Designing a minibinder for a Rhizoctonia solani barrel protein

The target is a stress-response A/B barrel domain-containing protein from Rhizoctonia solani. The binding site is mostly helical, with alanines and other nonpolar residues bordered by charged side chains.

Target sequence: MIIHCVLFKINDGDEEYKKKIRAAIEAALRAVPTISKEAEFGPPISLGDSKEYDFALIARFPDRTALDAYAKDPKHEEAKEKVIYPNVKREETIVYDLEYGANSEA

The starting binder has 86 residues: HNGMSEEMMQEFMEMFMEQMEEIREEYGDDAEAFAFALSIFFSEFQDMLQEMMEQGMISEEQMEEMRRMMFDEFFDVILDFIANNS

This is the structural model for those sequences.
Amino acid sequence: MIIHCVLFKINDGDEEYKKKIRAAIEAALRAVPTISKEAEFGPPISLGDSKEYDFALIARFPDRTALDAYAKDPKHEEAKEKVIYPNVKREETIVYDLEYGANSEA
Amino acid sequence: HNGMSEEMMQEFMEMFMEQMEEIREEYGDDAEAFAFALSIFFSEFQDMLQEMMEQGMISEEQMEEMRRMMFDEFFDVILDFIANNS
Repeated sequence: MIIHCVLFKINDGDEEYKKKIRAAIEAALRAVPTISKEAEFGPPISLGDSKEYDFALIARFPDRTALDAYAKDPKHEEAKEKVIYPNVKREETIVYDLEYGANSEA
Repeated sequence: HNGMSEEMMQEFMEMFMEQMEEIREEYGDDAEAFAFALSIFFSEFQDMLQEMMEQGMISEEQMEEMRRMMFDEFFDVILDFIANNS
């Protein structure tokens, strides 16, 4: 089982702009056929504790094959190029993928 | 061979585009409501296509072609939403 964690910093703007970008990112990524149907999105409870990261994605994949299919999905690439990259600080985006049960005994 | 006529595919896409426009018109001023409505709507139309394919009304190739067309239109709506200055 893989947990795919992505933290975004949305570009500087007022709250109305940031609400629009969060909504657009969520809609675009949920439309990608290979994303987990249980994917969850949301802003932080506390922005200060979140180091100014103001939007996150948490998605579960059964294995590496499913994650790789999502990573190279043309619709995922389109979402990044058209919606995400123009509106987030790309160089500050954190991707943290963890695998549990990697040891067959665990 | 052919599960769905070209006219039926056109009518399906016209219905899809009309519903997208209604969501934009009704919810476009509320980003959270817009995203929620778009997500539900897009999922419902994808499920409808899948069911039509499983019932033999369209081929898998036709379903995939229609999903591509739906996705392209869906992205145009999202990009317009971003560009629209409230």

Every structure and effect described here is computed, and none is measured. Each mutant is compared with the reference, the best design so far. Substitutions are always in the binder, and target residues are labelled as such.

What does A35V + F75N do to the starting design?

Prediction: a large loss, with no reliable bound structure. In the reference, A35 rests on target A23, and F75 lies against target A28, E78, A79 and V83. Small, polar asparagine probably cannot cover that patch, although the substitutions are not tested separately.

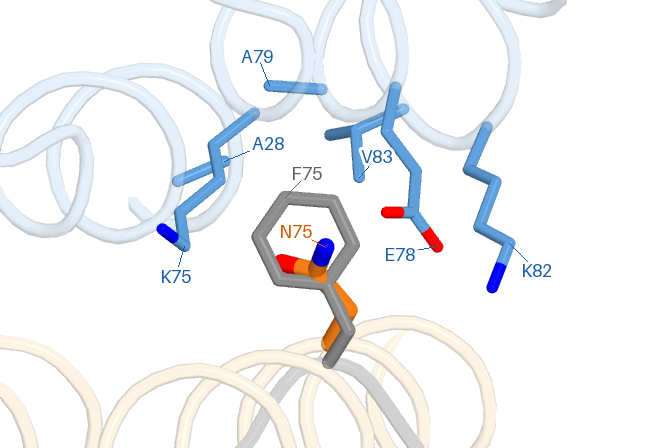
F75N near target A28, E78, A79 and V83, with the old side chain gray, the new one orange and target residues blue. These views use one predicted model apiece and draw its polar contacts as dashes; only those that persist from model to model count as bonds in the text.

How does A31R + A35V + R68Q compare?

Prediction: computed binding holds about level. R31 puts a positive charge near target K20, where alanine had packed, and binder F81 loses its backbone hydrogen bond to that lysine. V35 only grazes target A23 and A27. Q68 hydrogen-bonds to target K75, whereas arginine had no steady partner, so gains and losses may cancel. Valine's acceptance here casts further suspicion on F75N.

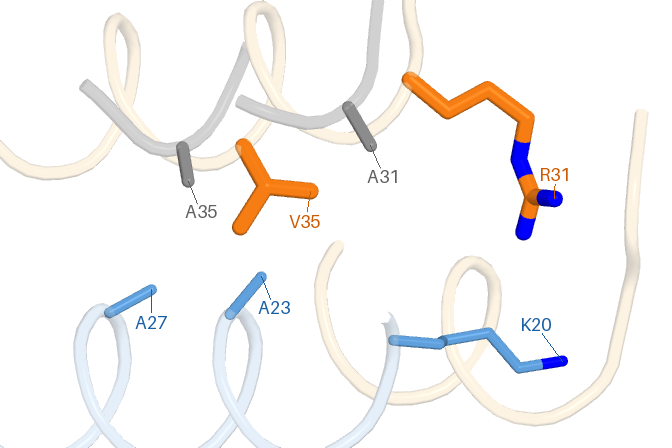
A31R and A35V with target K20, A23 and A27.

What follows from Q46H + I78Q?

Prediction: the modelled interaction gets much weaker, and its geometry is uncertain. Q46 had hardly reached target A31, while I78 sat against target A24. A polar amide facing that methyl group is the likelier cause.

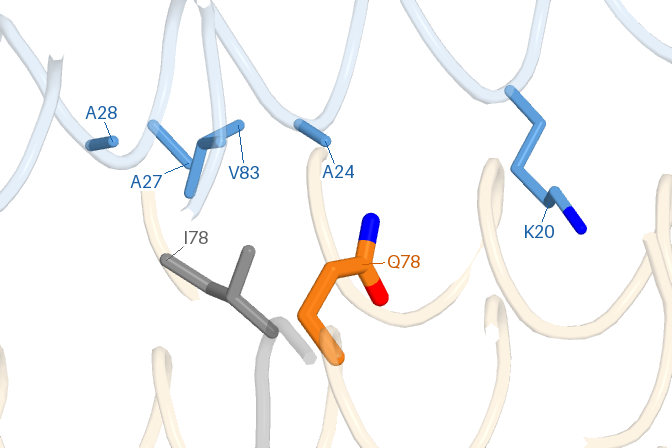
I78Q with target K20, A24, A27, A28 and V83.

And I78E alone?

Prediction: a large loss, with no dependable pose. Position 78 is thus sensitive by itself, presumably because target A24 and its nonpolar neighbours offer nothing to compensate for burying a charge.

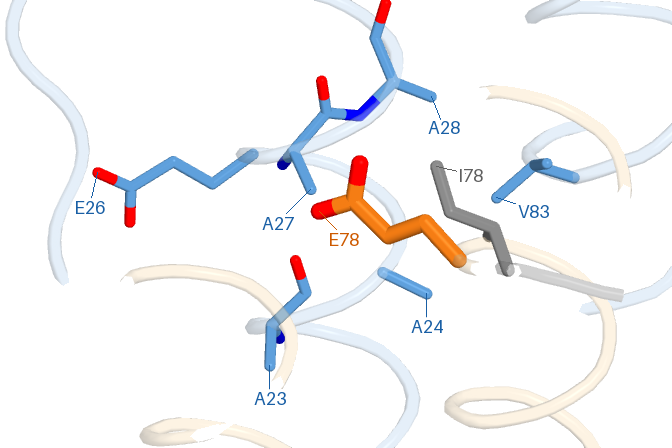
I78E with target A23, A24, A27, A28 and V83.

Does S86E make a difference?

Prediction: essentially none. The terminal serine only brushed target K20, and glutamate finds no lasting partner.

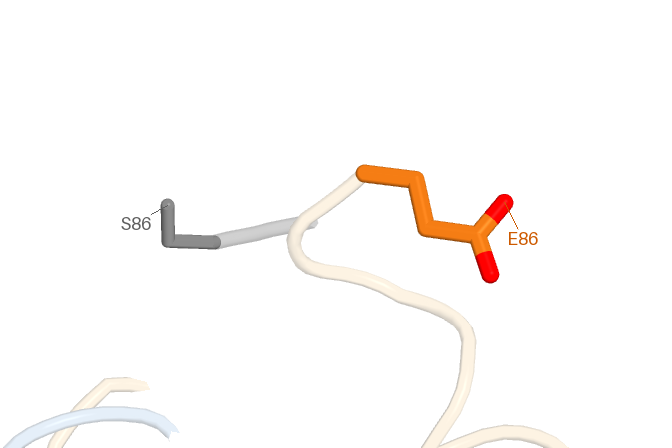
S86E, with no target residue close enough to be drawn.

What happens with L79Y?

Prediction: computed binding goes down, and the binder cannot be placed with confidence. L79 had packed against target K82, whose long carbon stem suits a leucine. A bulky, rigid ring may fit there less easily.

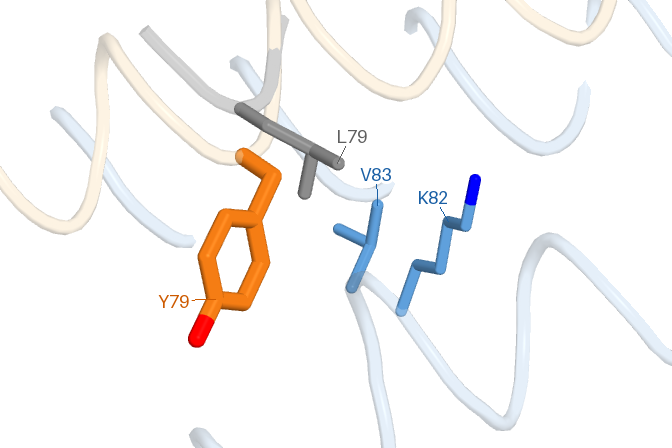
L79Y with target K82 and V83.

What about L79E + N85Y?

Prediction: little change. E79 keeps the packing on target K82, and Y85 leans on target K20, which asparagine had scarcely met. Binder F74 also gains contact with target A28, and I78 with target V83, without a net benefit. In this pairing, position 79 accepts a charge.

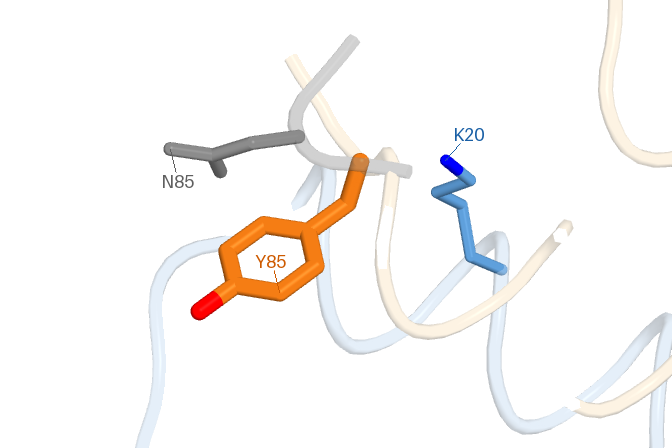
N85Y with target K20.

How does R68D fare?

Prediction: a gain. Arginine had no steady contact, whereas aspartate forms a salt bridge with target K75. Binder F74 and I78 add packing on target A28 and V83, respectively. Those additions brought no net gain in the previous mutant, so the charge pair is the likelier explanation. This design becomes the reference.

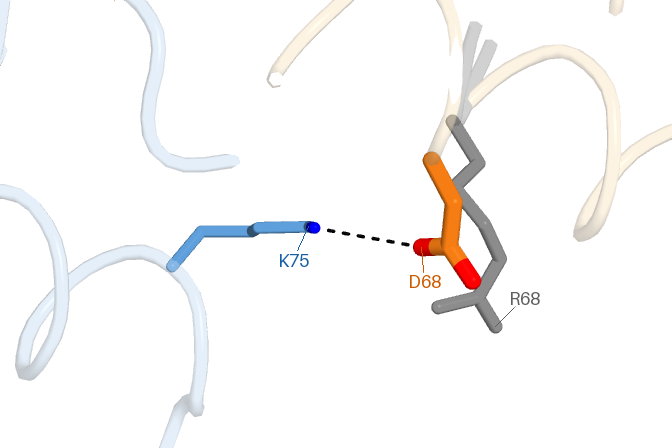
R68D with target K75.

What is the effect of F74V + F81W?

Prediction: the modelled interaction gets much weaker. F74 covered target A27, A28 and A31, but valine just skims the last of these. W81 retains the backbone hydrogen bond and packing at target K20 and extends to target A23 and A24. The lost coverage at position 74 is the more plausible cause.

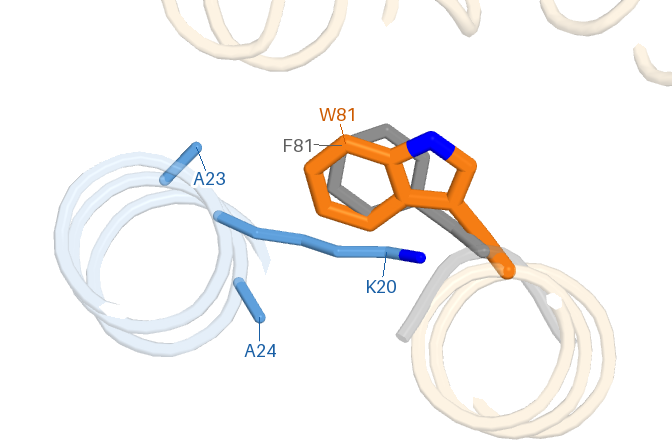
F81W with target K20, A23 and A24.

What comes of A31P + E32R + F81W?

Prediction: computed binding goes up. P31 packs on target K19 and K20, where this reference's alanine met only K19. R32 lightly touches target A23, while glutamate had no steady contact. W81 keeps the backbone hydrogen bond and adds target A23 to its packing on K20. Binder F74 loses contact with target A28, and I78 with target A27 and A28. Broader coverage around the target lysines may outweigh this, but no single substitution can be credited. All three carry forward.

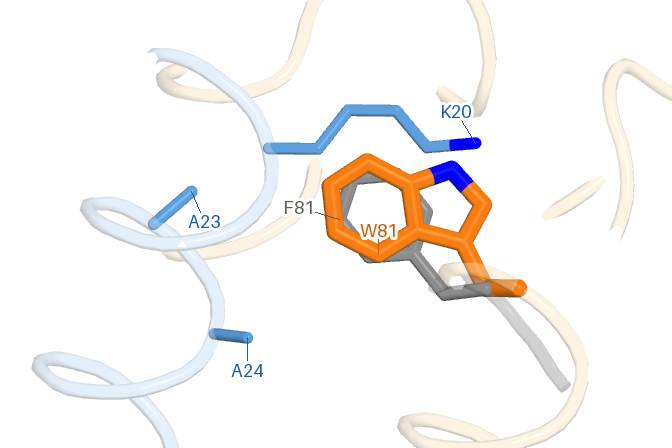
F81W with target K20, A23 and A24.

How does the new reference respond to F75D + L79I?

Prediction: a large loss, leaving no trustworthy complex. F75 had packed on target A28, E78, A79 and K82, and L79 on target K82 and V83. Aspartate removes nonpolar surface and brings a like charge toward target E78. That echoes the mutant containing F75N, though L79I may contribute.

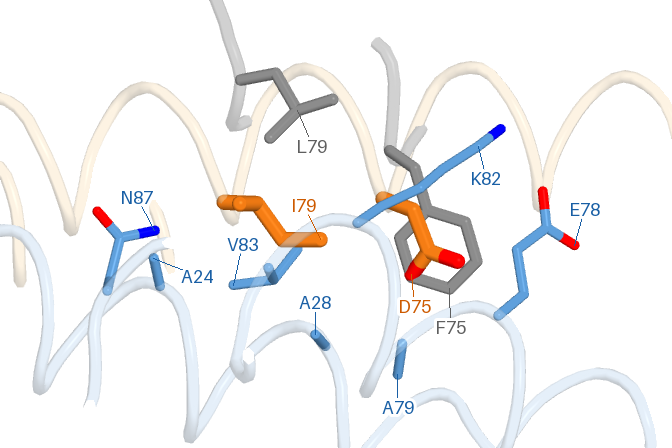
F75D and L79I with target A28, E78, A79, K82 and V83.

Where does F71L + D76N lead?

Prediction: computed binding goes down. F71 reached target A31, P33 and K75, but leucine keeps only K75. Position 76 just brushes target K82 before and after, and binder I78 regains target A27. The shorter reach at position 71 probably accounts for the loss.

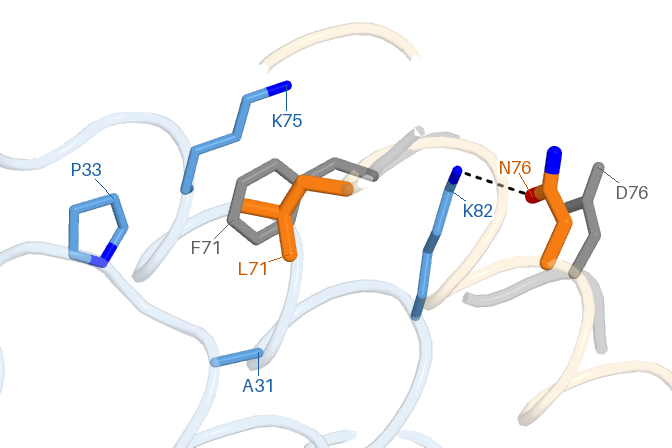
F71L and D76N with target A31, P33, K75 and K82.

What does D68M do?

Prediction: the modelled interaction gets weaker. The salt bridge to target K75 gives way to a glancing contact. Since arginine and methionine each do worse than aspartate, the negative charge appears to be what counts.

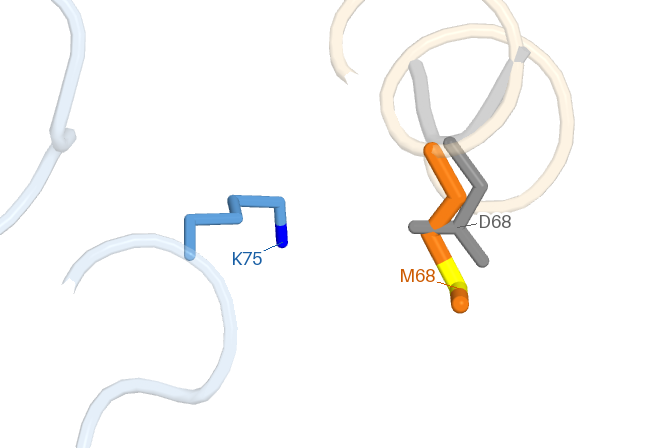
D68M with target K75.

What results from F74P + F75I?

Prediction: a large loss, with no convincing pose. F74 had covered target A27 and A31, and F75 the neighbouring patch around target A28. Both rings are removed, and proline is likely to disrupt the helix, so the pair says little about isoleucine itself.

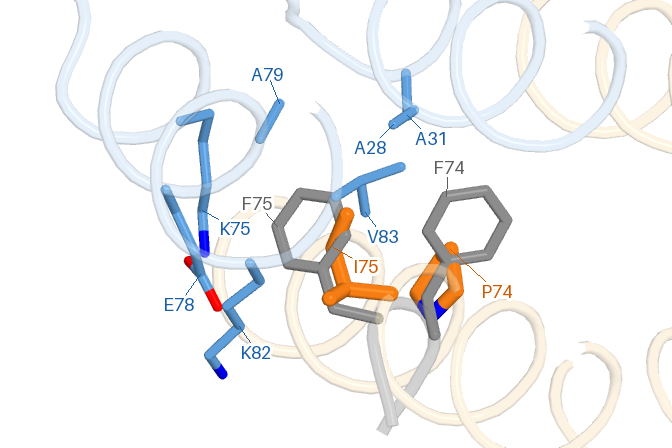
F74P and F75I with target A28, A31, E78, A79 and K82.

How about F71K + F74E?

Prediction: computed binding goes down sharply, and the binder's placement is unresolved. Charged side chains replace the rings that covered target A27, A31 and P33. They probably suit this nonpolar surface poorly, and the new lysine may also repel target K75.

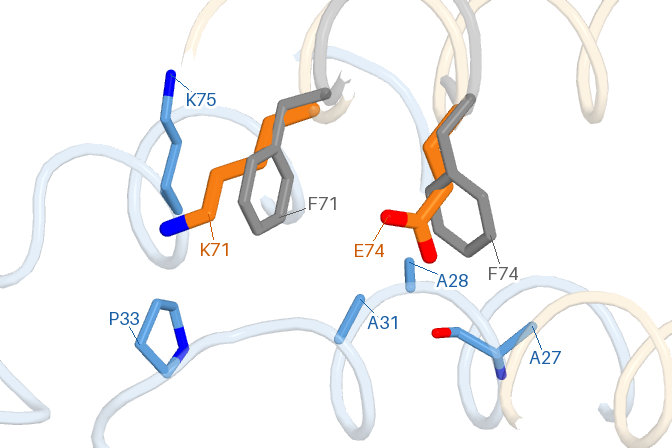
F71K and F74E with target A27, A28, A31, P33 and K75.

What does E18R + F75I bring?

Prediction: a gain. Position 18 has no steady target contact in either form. I75 keeps target A28 and K82 while trading target E78 and A79 for V83. Binder F71 shifts from target P33 to V32 and E78, and I78 picks up target A27. This repacking may explain the gain, though an indirect effect of E18R cannot be excluded. It also points to proline as the problem in F74P + F75I. Both substitutions join the reference.

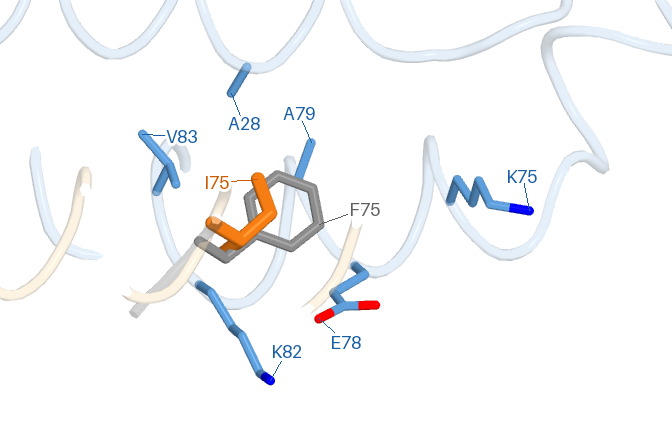
F75I with target A28, E78, A79, K82 and V83.

Does E11Q + S39T change anything?

Prediction: computed binding stays about the same. Position 11 remains without a steady contact. T39 packs on target R30, where serine had only grazed target A27 and R30, but this is not enough to displace the reference.

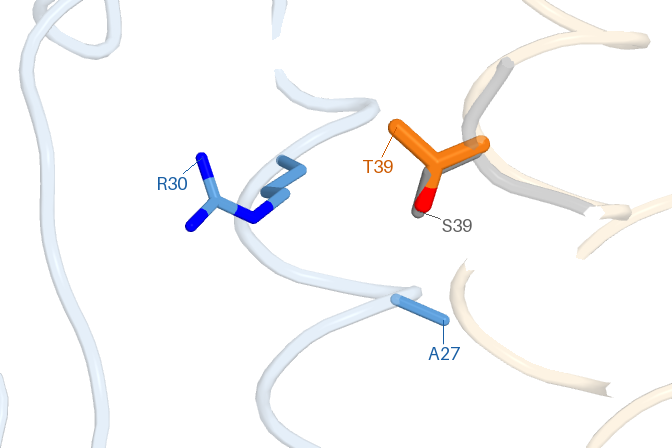
S39T with target A27 and R30.

The best design overall carries E18R + A31P + E32R + R68D + F75I + F81W. Its predicted binding is far stronger than the starting design's, and its interface is modelled with confidence.

Final sequence: HNGMSEEMMQEFMEMFMRQMEEIREEYGDDPRAFAFALSIFFSEFQDMLQEMMEQGMISEEQMEEMRDMMFDEFIDVILDWIANNS

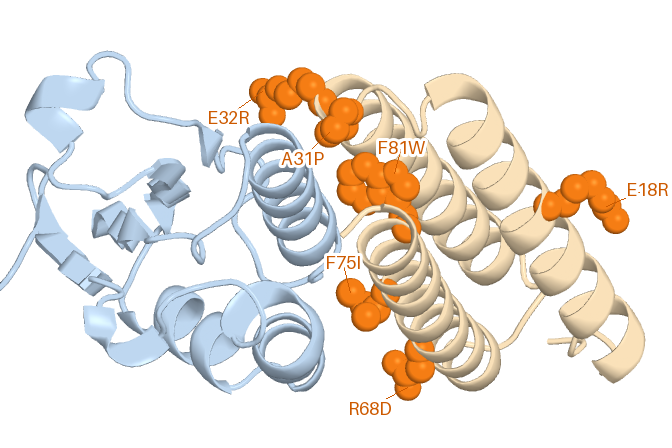
The final complex, with the target pale blue, the binder pale orange and side chains that differ from the start as orange spheres.

For this target, the predictions favor a nonpolar face on the binder's third helix. The small target alanines A24, A27, A28 and A31 leave the binder to supply the bulk. Phenylalanine suits binder positions 71 and 74, and isoleucine suits 75 and 78, with I82 extending the face over target I21 and A24.

At the edges, the predictions favor aspartate at binder position 68, opposite target K75, and leucine at 79 against target K82 and V83. Binder P31 and W81 pack around target K20, although their benefit is seen only together with R32.

They argue against polar or charged side chains at binder positions 75 and 78, smaller or charged replacements at 71 and 74, proline at 74 and tyrosine at 79. The substitutions tried at 11, 39 and 86 make little predicted difference.